# An antibody Fv against an eel interferon

The target was interferon a3-like from Anguilla, possibly a single domain of the protein.

Target sequence: MGGDITDARVHVPFPKTLYTSIHKAQVDDKVKFVHASIDQIIKLFDGNLDAVTWNRLKLEHFLIILDRQSRELQKCVSSASKYEKRLNRYFRKLKKNILKQRKYDAHSWELIRKEVLRHLQRLDLIMAATKTSVN

Starting Fv: VH: EVQLVESGGGLVQPGGSLRLSCAASGFTLSEEWMHWVRQAPGKGLEWVAKIYVSRGKTYYADSVKGRFTISADTSKNTAYLQMNSLRAEDTAVYYCSRQDEEGDHLGLGYWGQGTLVTVSS VL: DIQMTQSPSSLSASVGDRVTITCRASQDIDNFLAWYQQKPGKAPKLLIYSASKLESGVPSRFSGSRSGTDFTLTISSLQPEDFATYYCQQIMMFSPSTFGQGTKVEIK

This is the structural model for those sequences.
């Protein structure tokens, strides 16, 4: 599958500076950010899934895993992430400019899948770093 | 000691509205999937709606989309079914039920006694 | 929506008989299927969850199995208290749910 969500046909840049900021943040802020990010990813899949081309059972299992991760992180989170407004703005743009603008077609969902994968890869690195720095 | 008690059923005219309540005790509603299931007289079970209370995510049967709204109030530990634009075919006993939160326990293990809704002119 | 086709709609059986009820899903639902028993005037009772797992307090004569999109509820030796209507339900977590049409098990 060619291109990612930041190619010439899509005007929602990946929020690299947000991840740069969180890389420097304290462990508590990192955990809050990961929790908020996973929660936003889950909410993207609240939309119309009729045109999704992926295996629907694999999507089901994916959402179950994310939901479990979010619930486990919630136990460690006492307050909202200070990055929450920036996250909300970015995910609102994903929903509006990719999903809604293309009426939730198959291509828009493929762009979302690729963007979500990039976020999950970065979030995994953040969580791995929190375990290393605590030890 | 988990209990679910439905209320709010009754007689209503076509085109009318009714709100059903499902009062929960013995568990905290905020981490559960709650379902409404109905059964017309002499007929089988029909799934109506569910809500994942912690996220507010809802799902509806096609037969009720746009007319029914499932919701929850965690401060009252109560789920609701707002039924608008009622039709004769909505006549049924309405059950609320709790789906267990365990990832591998996929079933409706707890049910209320049901509340009858009759839609008749 | 995922359709659940349950068969038979009714059957007659004697105490001690082996009873088999089937449901077919219109698409792959993995093990996201439950079986229920309902007696007249009562709420349904969960028998089997996750296609094959026995709910606590349910007699071991009840069992569930899966072959692809075909699901089976078996009662190995029918007892007098088992005359009831049985339902399957697909219960995928992040999509609408559906019940089968039901199977009435009557005394012969």

Nothing was measured at the bench: every structure and outcome here was computed. Binder residues are marked VH or VL and numbered sequentially along each chain; unmarked residues are the target's.

The starting design lay across a helical face. VH CDR-H2 met the region of D39, I42, D46 and D67, while CDR-H3 reached R71. The VL loops covered the stretch from L57 to D67. Each step altered the best design so far, called the parent.

## 1. VH G103->A

VH G103->A was expected to leave affinity about the same. This CDR-H3 glycine had no steady contact, and the added methyl group only grazed R68. The parent was kept.

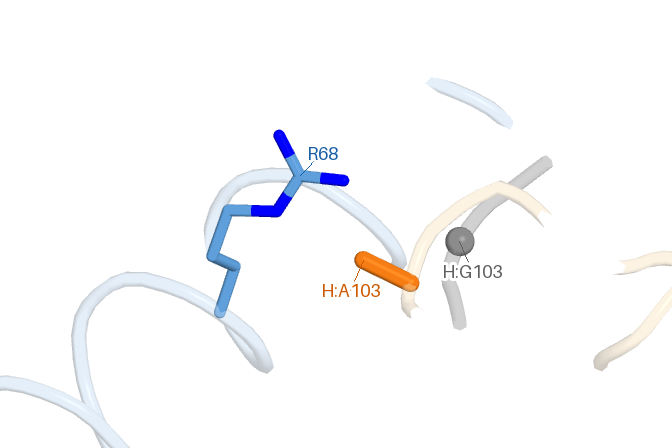
VH G103->A near R68, with the old side chain in gray, the new one in orange and target residues in blue. These views use one predicted model apiece and draw its polar contacts as dashes; some don't hold up in repeat predictions, and the text doesn't count them.

## 2. VH R55->F

For VH R55->F, the predicted outcome was a large loss of affinity. The CDR-H2 arginine had formed salt bridges with D39 and D67, hydrogen-bonded to S70 and lain against I42. With phenylalanine, the binder could not be placed reliably, probably because a neutral ring cannot pair with carboxylates. The parent stood.

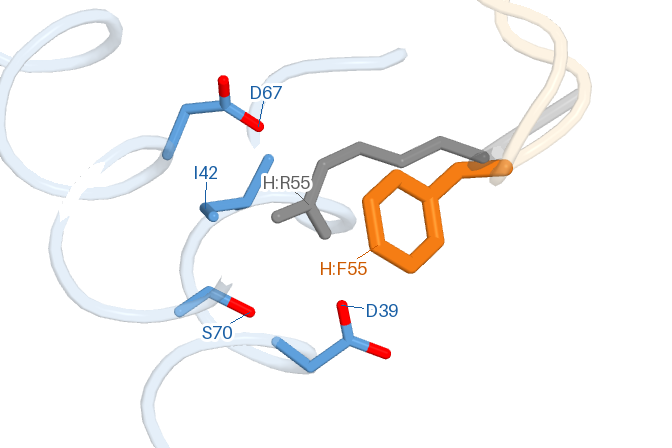
VH R55->F, overlaid on the parent's pose, with D39, I42, D67 and S70.

## 3. VH E101->L

The binder was altered by VH E101->L, and its modelled grip tightened. The CDR-H3 glutamate had formed a salt bridge with R71, whereas leucine made no steady contact, so the contacts did not explain the gain. This variant became the parent.

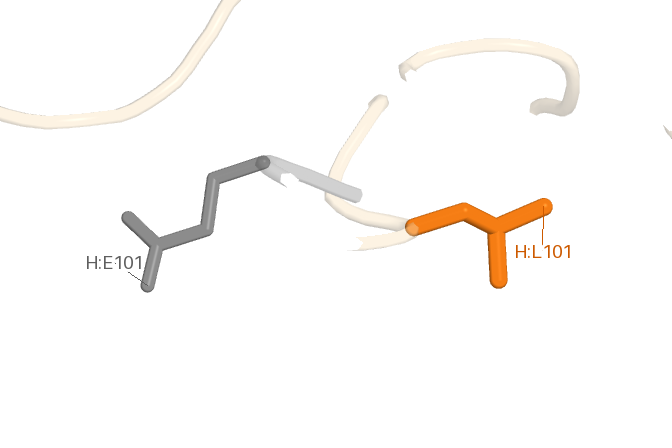
VH E101->L, with the old binder overlaid on the new pose and no target residue near enough to draw.

## 4. VH E31->Y and VL M92->S

Together, VH E31->Y and VL M92->S were predicted to help binding. In CDR-H1, a glutamate without steady contact became a tyrosine that rested against Q74 and hydrogen-bonded to R71 through its backbone. In CDR-L3, serine gave up methionine's contact with L57 but added a hydrogen bond to E60.

Nearby, VL M93 reached D67 and VL F94 reached I42, while VH Y52 lost its hold on D67 and VH R55 its bond to S70. Neither change could be credited alone, and both were carried forward.

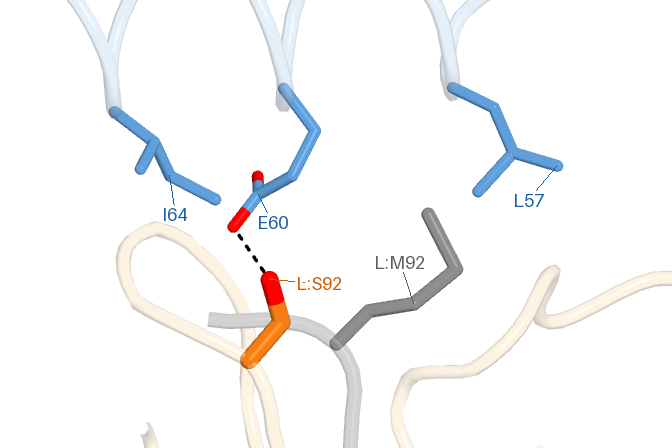
VL M92->S with L57, E60 and I64.

## 5. VH R55->W and VL S92->W

For VH R55->W with VL S92->W, the computed verdict was strongly unfavorable. No dependable pose emerged. The pair removed the arginine's salt bridges and the serine hydroxyl that had bonded to E60. Judging from step 2, losing the arginine may have been enough. The parent was retained.

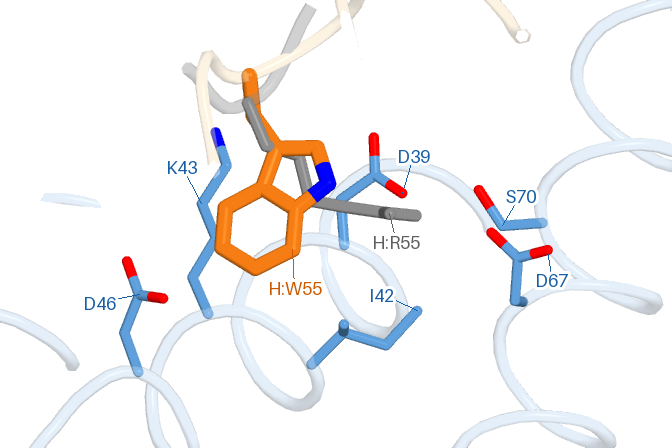
VH R55->W with D39, I42, D46, D67 and S70.

## 6. VL F94->N

Set against the parent, the VL F94->N variant was inferior in predicted binding. The CDR-L3 ring had touched I42, E60, L63, I64 and D67. Asparagine kept the backbone hydrogen bond to E60 and added another bond to it, but left the other residues behind. VH R55 also switched from D39 to D46, and VH L106 met I64. The new polar bond apparently could not repay the lost hydrophobic burial, and the change was dropped.

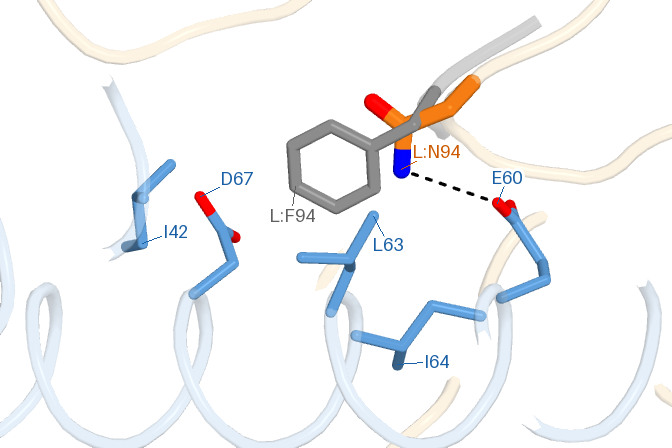
VL F94->N with I42, E60, L63, I64 and D67.

## 7. VH K57->Y and VL S92->D

VH K57->Y with VL S92->D was expected to lower affinity sharply. The CDR-H2 lysine had lain against D46 and bonded to its backbone, and the serine had bonded to E60. The variant's pose was uncertain. Removing a positive charge near D46 and adding a negative one beside E60 were both plausible causes. The parent stayed.

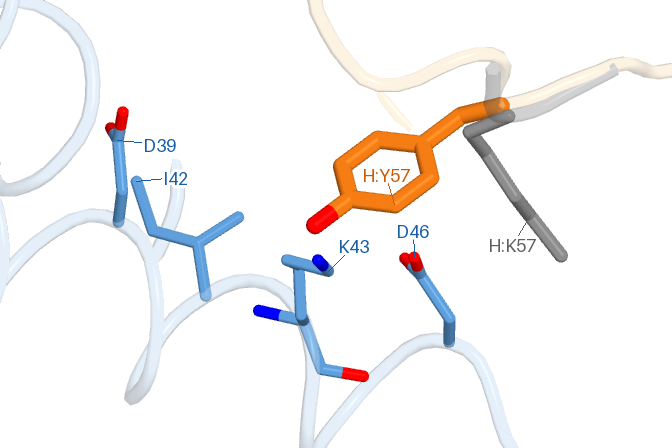
VH K57->Y, overlaid on the parent's pose, with D39, I42, K43 and D46.

## 8. VL D30->S and VL M93->D

For VL D30->S with VL M93->D, the predicted outcome was a steep fall in affinity. The CDR-L1 aspartate had touched L57 and bonded to H61. The CDR-L3 methionine had covered I64 and D67 while its backbone bonded to E60. No convincing complex was found. A carboxylate between E60 and D67 would probably be repelled, though the loss of VL D30 may also have mattered. Neither change was kept.

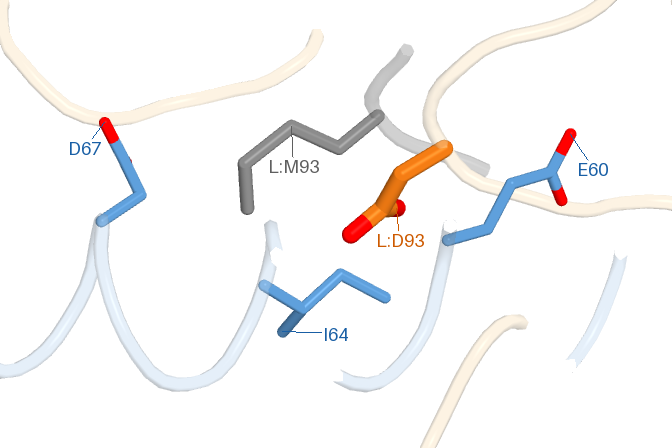
VL M93->D with E60, I64 and D67.

## 9. VH Y31->G and VL M93->N

The binder was altered by VH Y31->G and VL M93->N, and its modelled grip loosened greatly. Both positions kept their backbone hydrogen bonds, to R71 and E60 respectively. However, glycine lost tyrosine's contact with Q74, and asparagine lost methionine's with I64 and D67. This suggested that side-chain packing mattered at one or both sites. The parent remained.

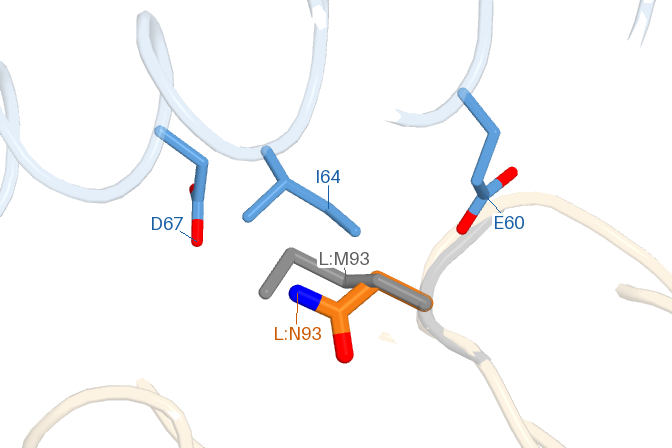
VL M93->N with E60, I64 and D67.

## 10. VH R55->Y and VL D28->E

VH R55->Y with VL D28->E was predicted to hurt binding. Tyrosine settled against I42, K43 and D46 but gave up the salt bridges to D39 and D67. In CDR-L1, glutamate only skimmed L57, where aspartate had rested firmly. The loss was milder than with the other rings at VH 55, but again pointed to a need for positive charge. The pair was discarded.

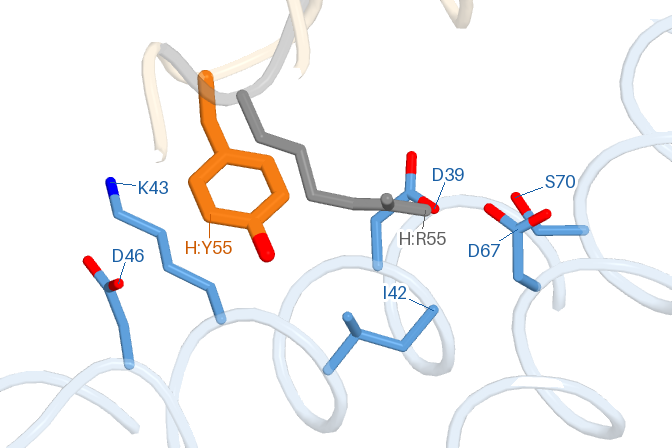
VH R55->Y with D39, I42, K43, D46, D67 and S70.

## 11. VH G103->E and VL S95->N

For VH G103->E with VL S95->N, the computed verdict was roughly neutral. In this parent, the glycine backbone bonded to R68; glutamate merely brushed that residue and formed no salt bridge. In CDR-L3, serine and asparagine alike only grazed E60. Both side chains seemed peripheral, and the parent was kept.

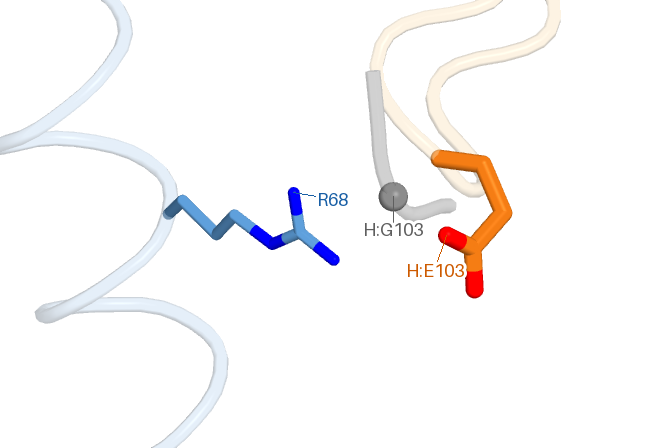
VH G103->E near R68.

## 12. VH L101->F

Compared with the parent, the VH L101->F variant was weaker in predicted binding. Leucine by now lay against R71, and so did phenylalanine. VH Y31 even gained packing on R71, and VH Y52 a hydrogen bond to D67, so the contacts left the decline unexplained. Leucine stayed.

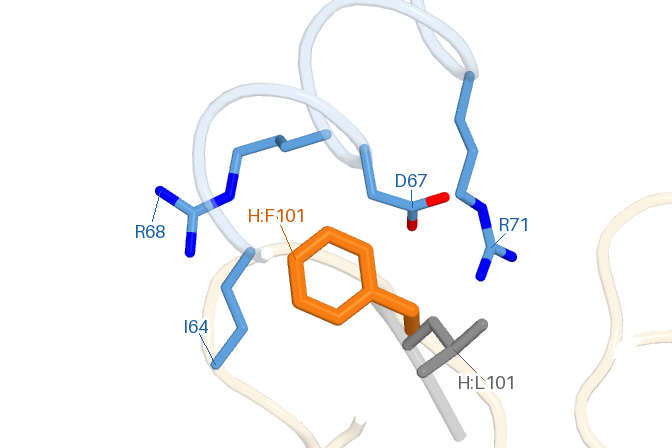
VH L101->F with I64, D67, R68 and R71.

## 13. VH Y52->F and VL S92->R

VH Y52->F with VL S92->R was expected to lower affinity markedly. In CDR-H2, phenylalanine sat closer to D67 and R71 than tyrosine had, but lacked its hydroxyl. Arginine reached L57 and formed a salt bridge with E60, yet VL F94 lost its backbone bond to E60 and its contact with I42. The long side chain may have displaced CDR-L3, although the two changes were not separated. The parent stood.

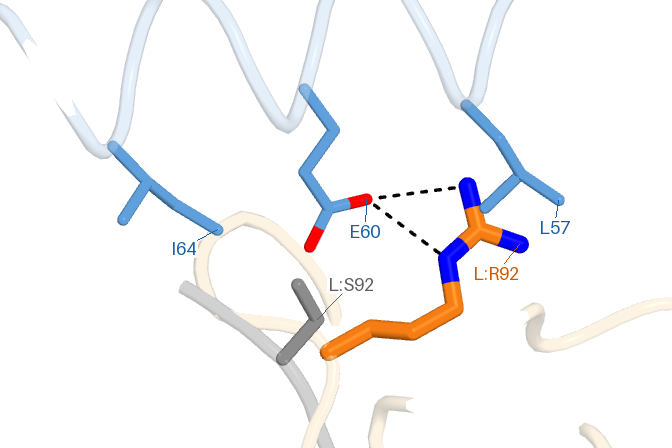
VL S92->R with L57, E60 and I64.

## 14. VH H105->R and VL S95->T

For VH H105->R with VL S95->T, the predicted outcome was a gain of affinity. Neither histidine nor arginine made steady contact from CDR-H3, and threonine, like serine, only skimmed E60. Elsewhere, VH Y52 regained its packing and hydrogen bond with D67 and VH Y31 settled against R71, while VL F94 left I42. The benefit was probably indirect, perhaps through loop shape. Both changes entered the parent.

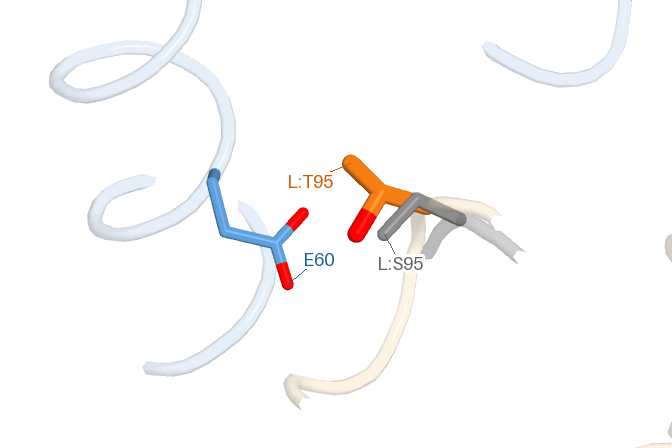
VL S95->T near E60.

## 15. VL D30->T and VL F32->L

The binder was altered by VL D30->T and VL F32->L, and its modelled grip weakened severely. In CDR-L1, the aspartate had bonded to H61, and the ring had spanned L57, E60, H61 and I64. The variant had no reliable pose. Leucine may have covered too little of this patch, or the bond to H61 may have been lost. The parent was retained.

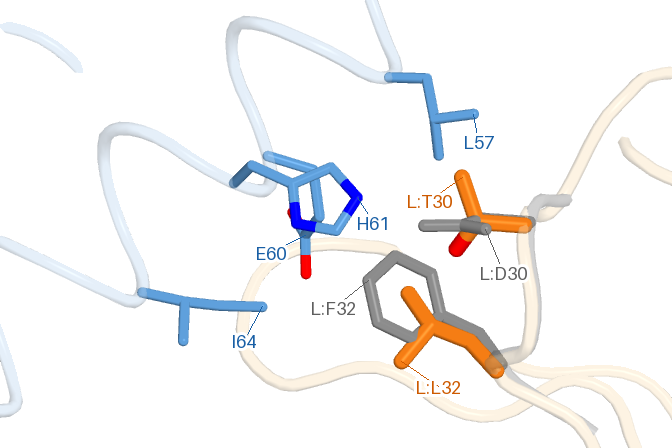
VL F32->L and VL D30->T, overlaid on the parent's pose, with L57, E60, H61 and I64.

## The resulting design

The best design was that of step 14, carrying VH E31->Y, E101->L and H105->R with VL M92->S and S95->T. Its predicted binding was far better than the starting design's, and its interface was modelled with confidence.

Final Fv: VH: EVQLVESGGGLVQPGGSLRLSCAASGFTLSYEWMHWVRQAPGKGLEWVAKIYVSRGKTYYADSVKGRFTISADTSKNTAYLQMNSLRAEDTAVYYCSRQDLEGDRLGLGYWGQGTLVTVSS VL: DIQMTQSPSSLSASVGDRVTITCRASQDIDNFLAWYQQKPGKAPKLLIYSASKLESGVPSRFSGSRSGTDFTLTISSLQPEDFATYYCQQISMFTPSTFGQGTKVEIK

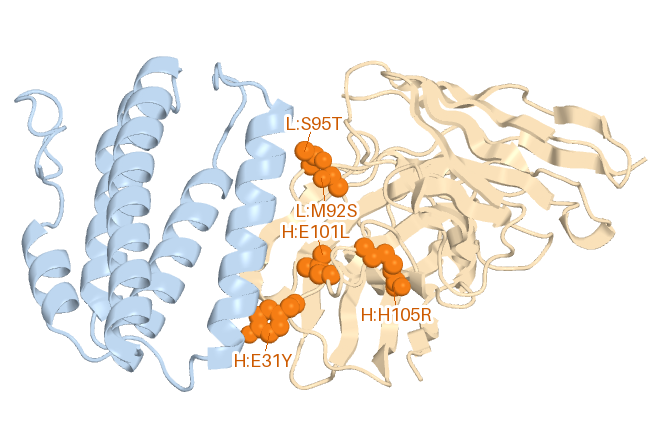
The final complex, with the target in pale blue, the binder in pale orange and the changed side chains as orange spheres.

## What this target wanted

The predictions favored arginine at VH 55, pairing with D39 and D67, and phenylalanine at VL 94, covering L63 and I64. Single changes supported both. Around R71 they preferred leucine at VH 101 to glutamate or phenylalanine, and the unchanged VH D104 formed salt bridges with R68 and R71 in the final model.

Paired changes gave less certain support for hydrophobic bulk at VL F32 and VL M93 over I64, and for a small hydroxyl at VL S92 facing E60. The same held for VL D30 by H61, VH K57 by D46, VH Y52 by D67 and VH Y31 by R71 and Q74. VH 103 tolerated both replacements tried.

The predictions disfavored aromatic rings at VH 55, short polar side chains at VL 93 and 94, and bulky or acidic ones at VL 92. An extra salt bridge or hydrogen bond was no guarantee of better predicted binding.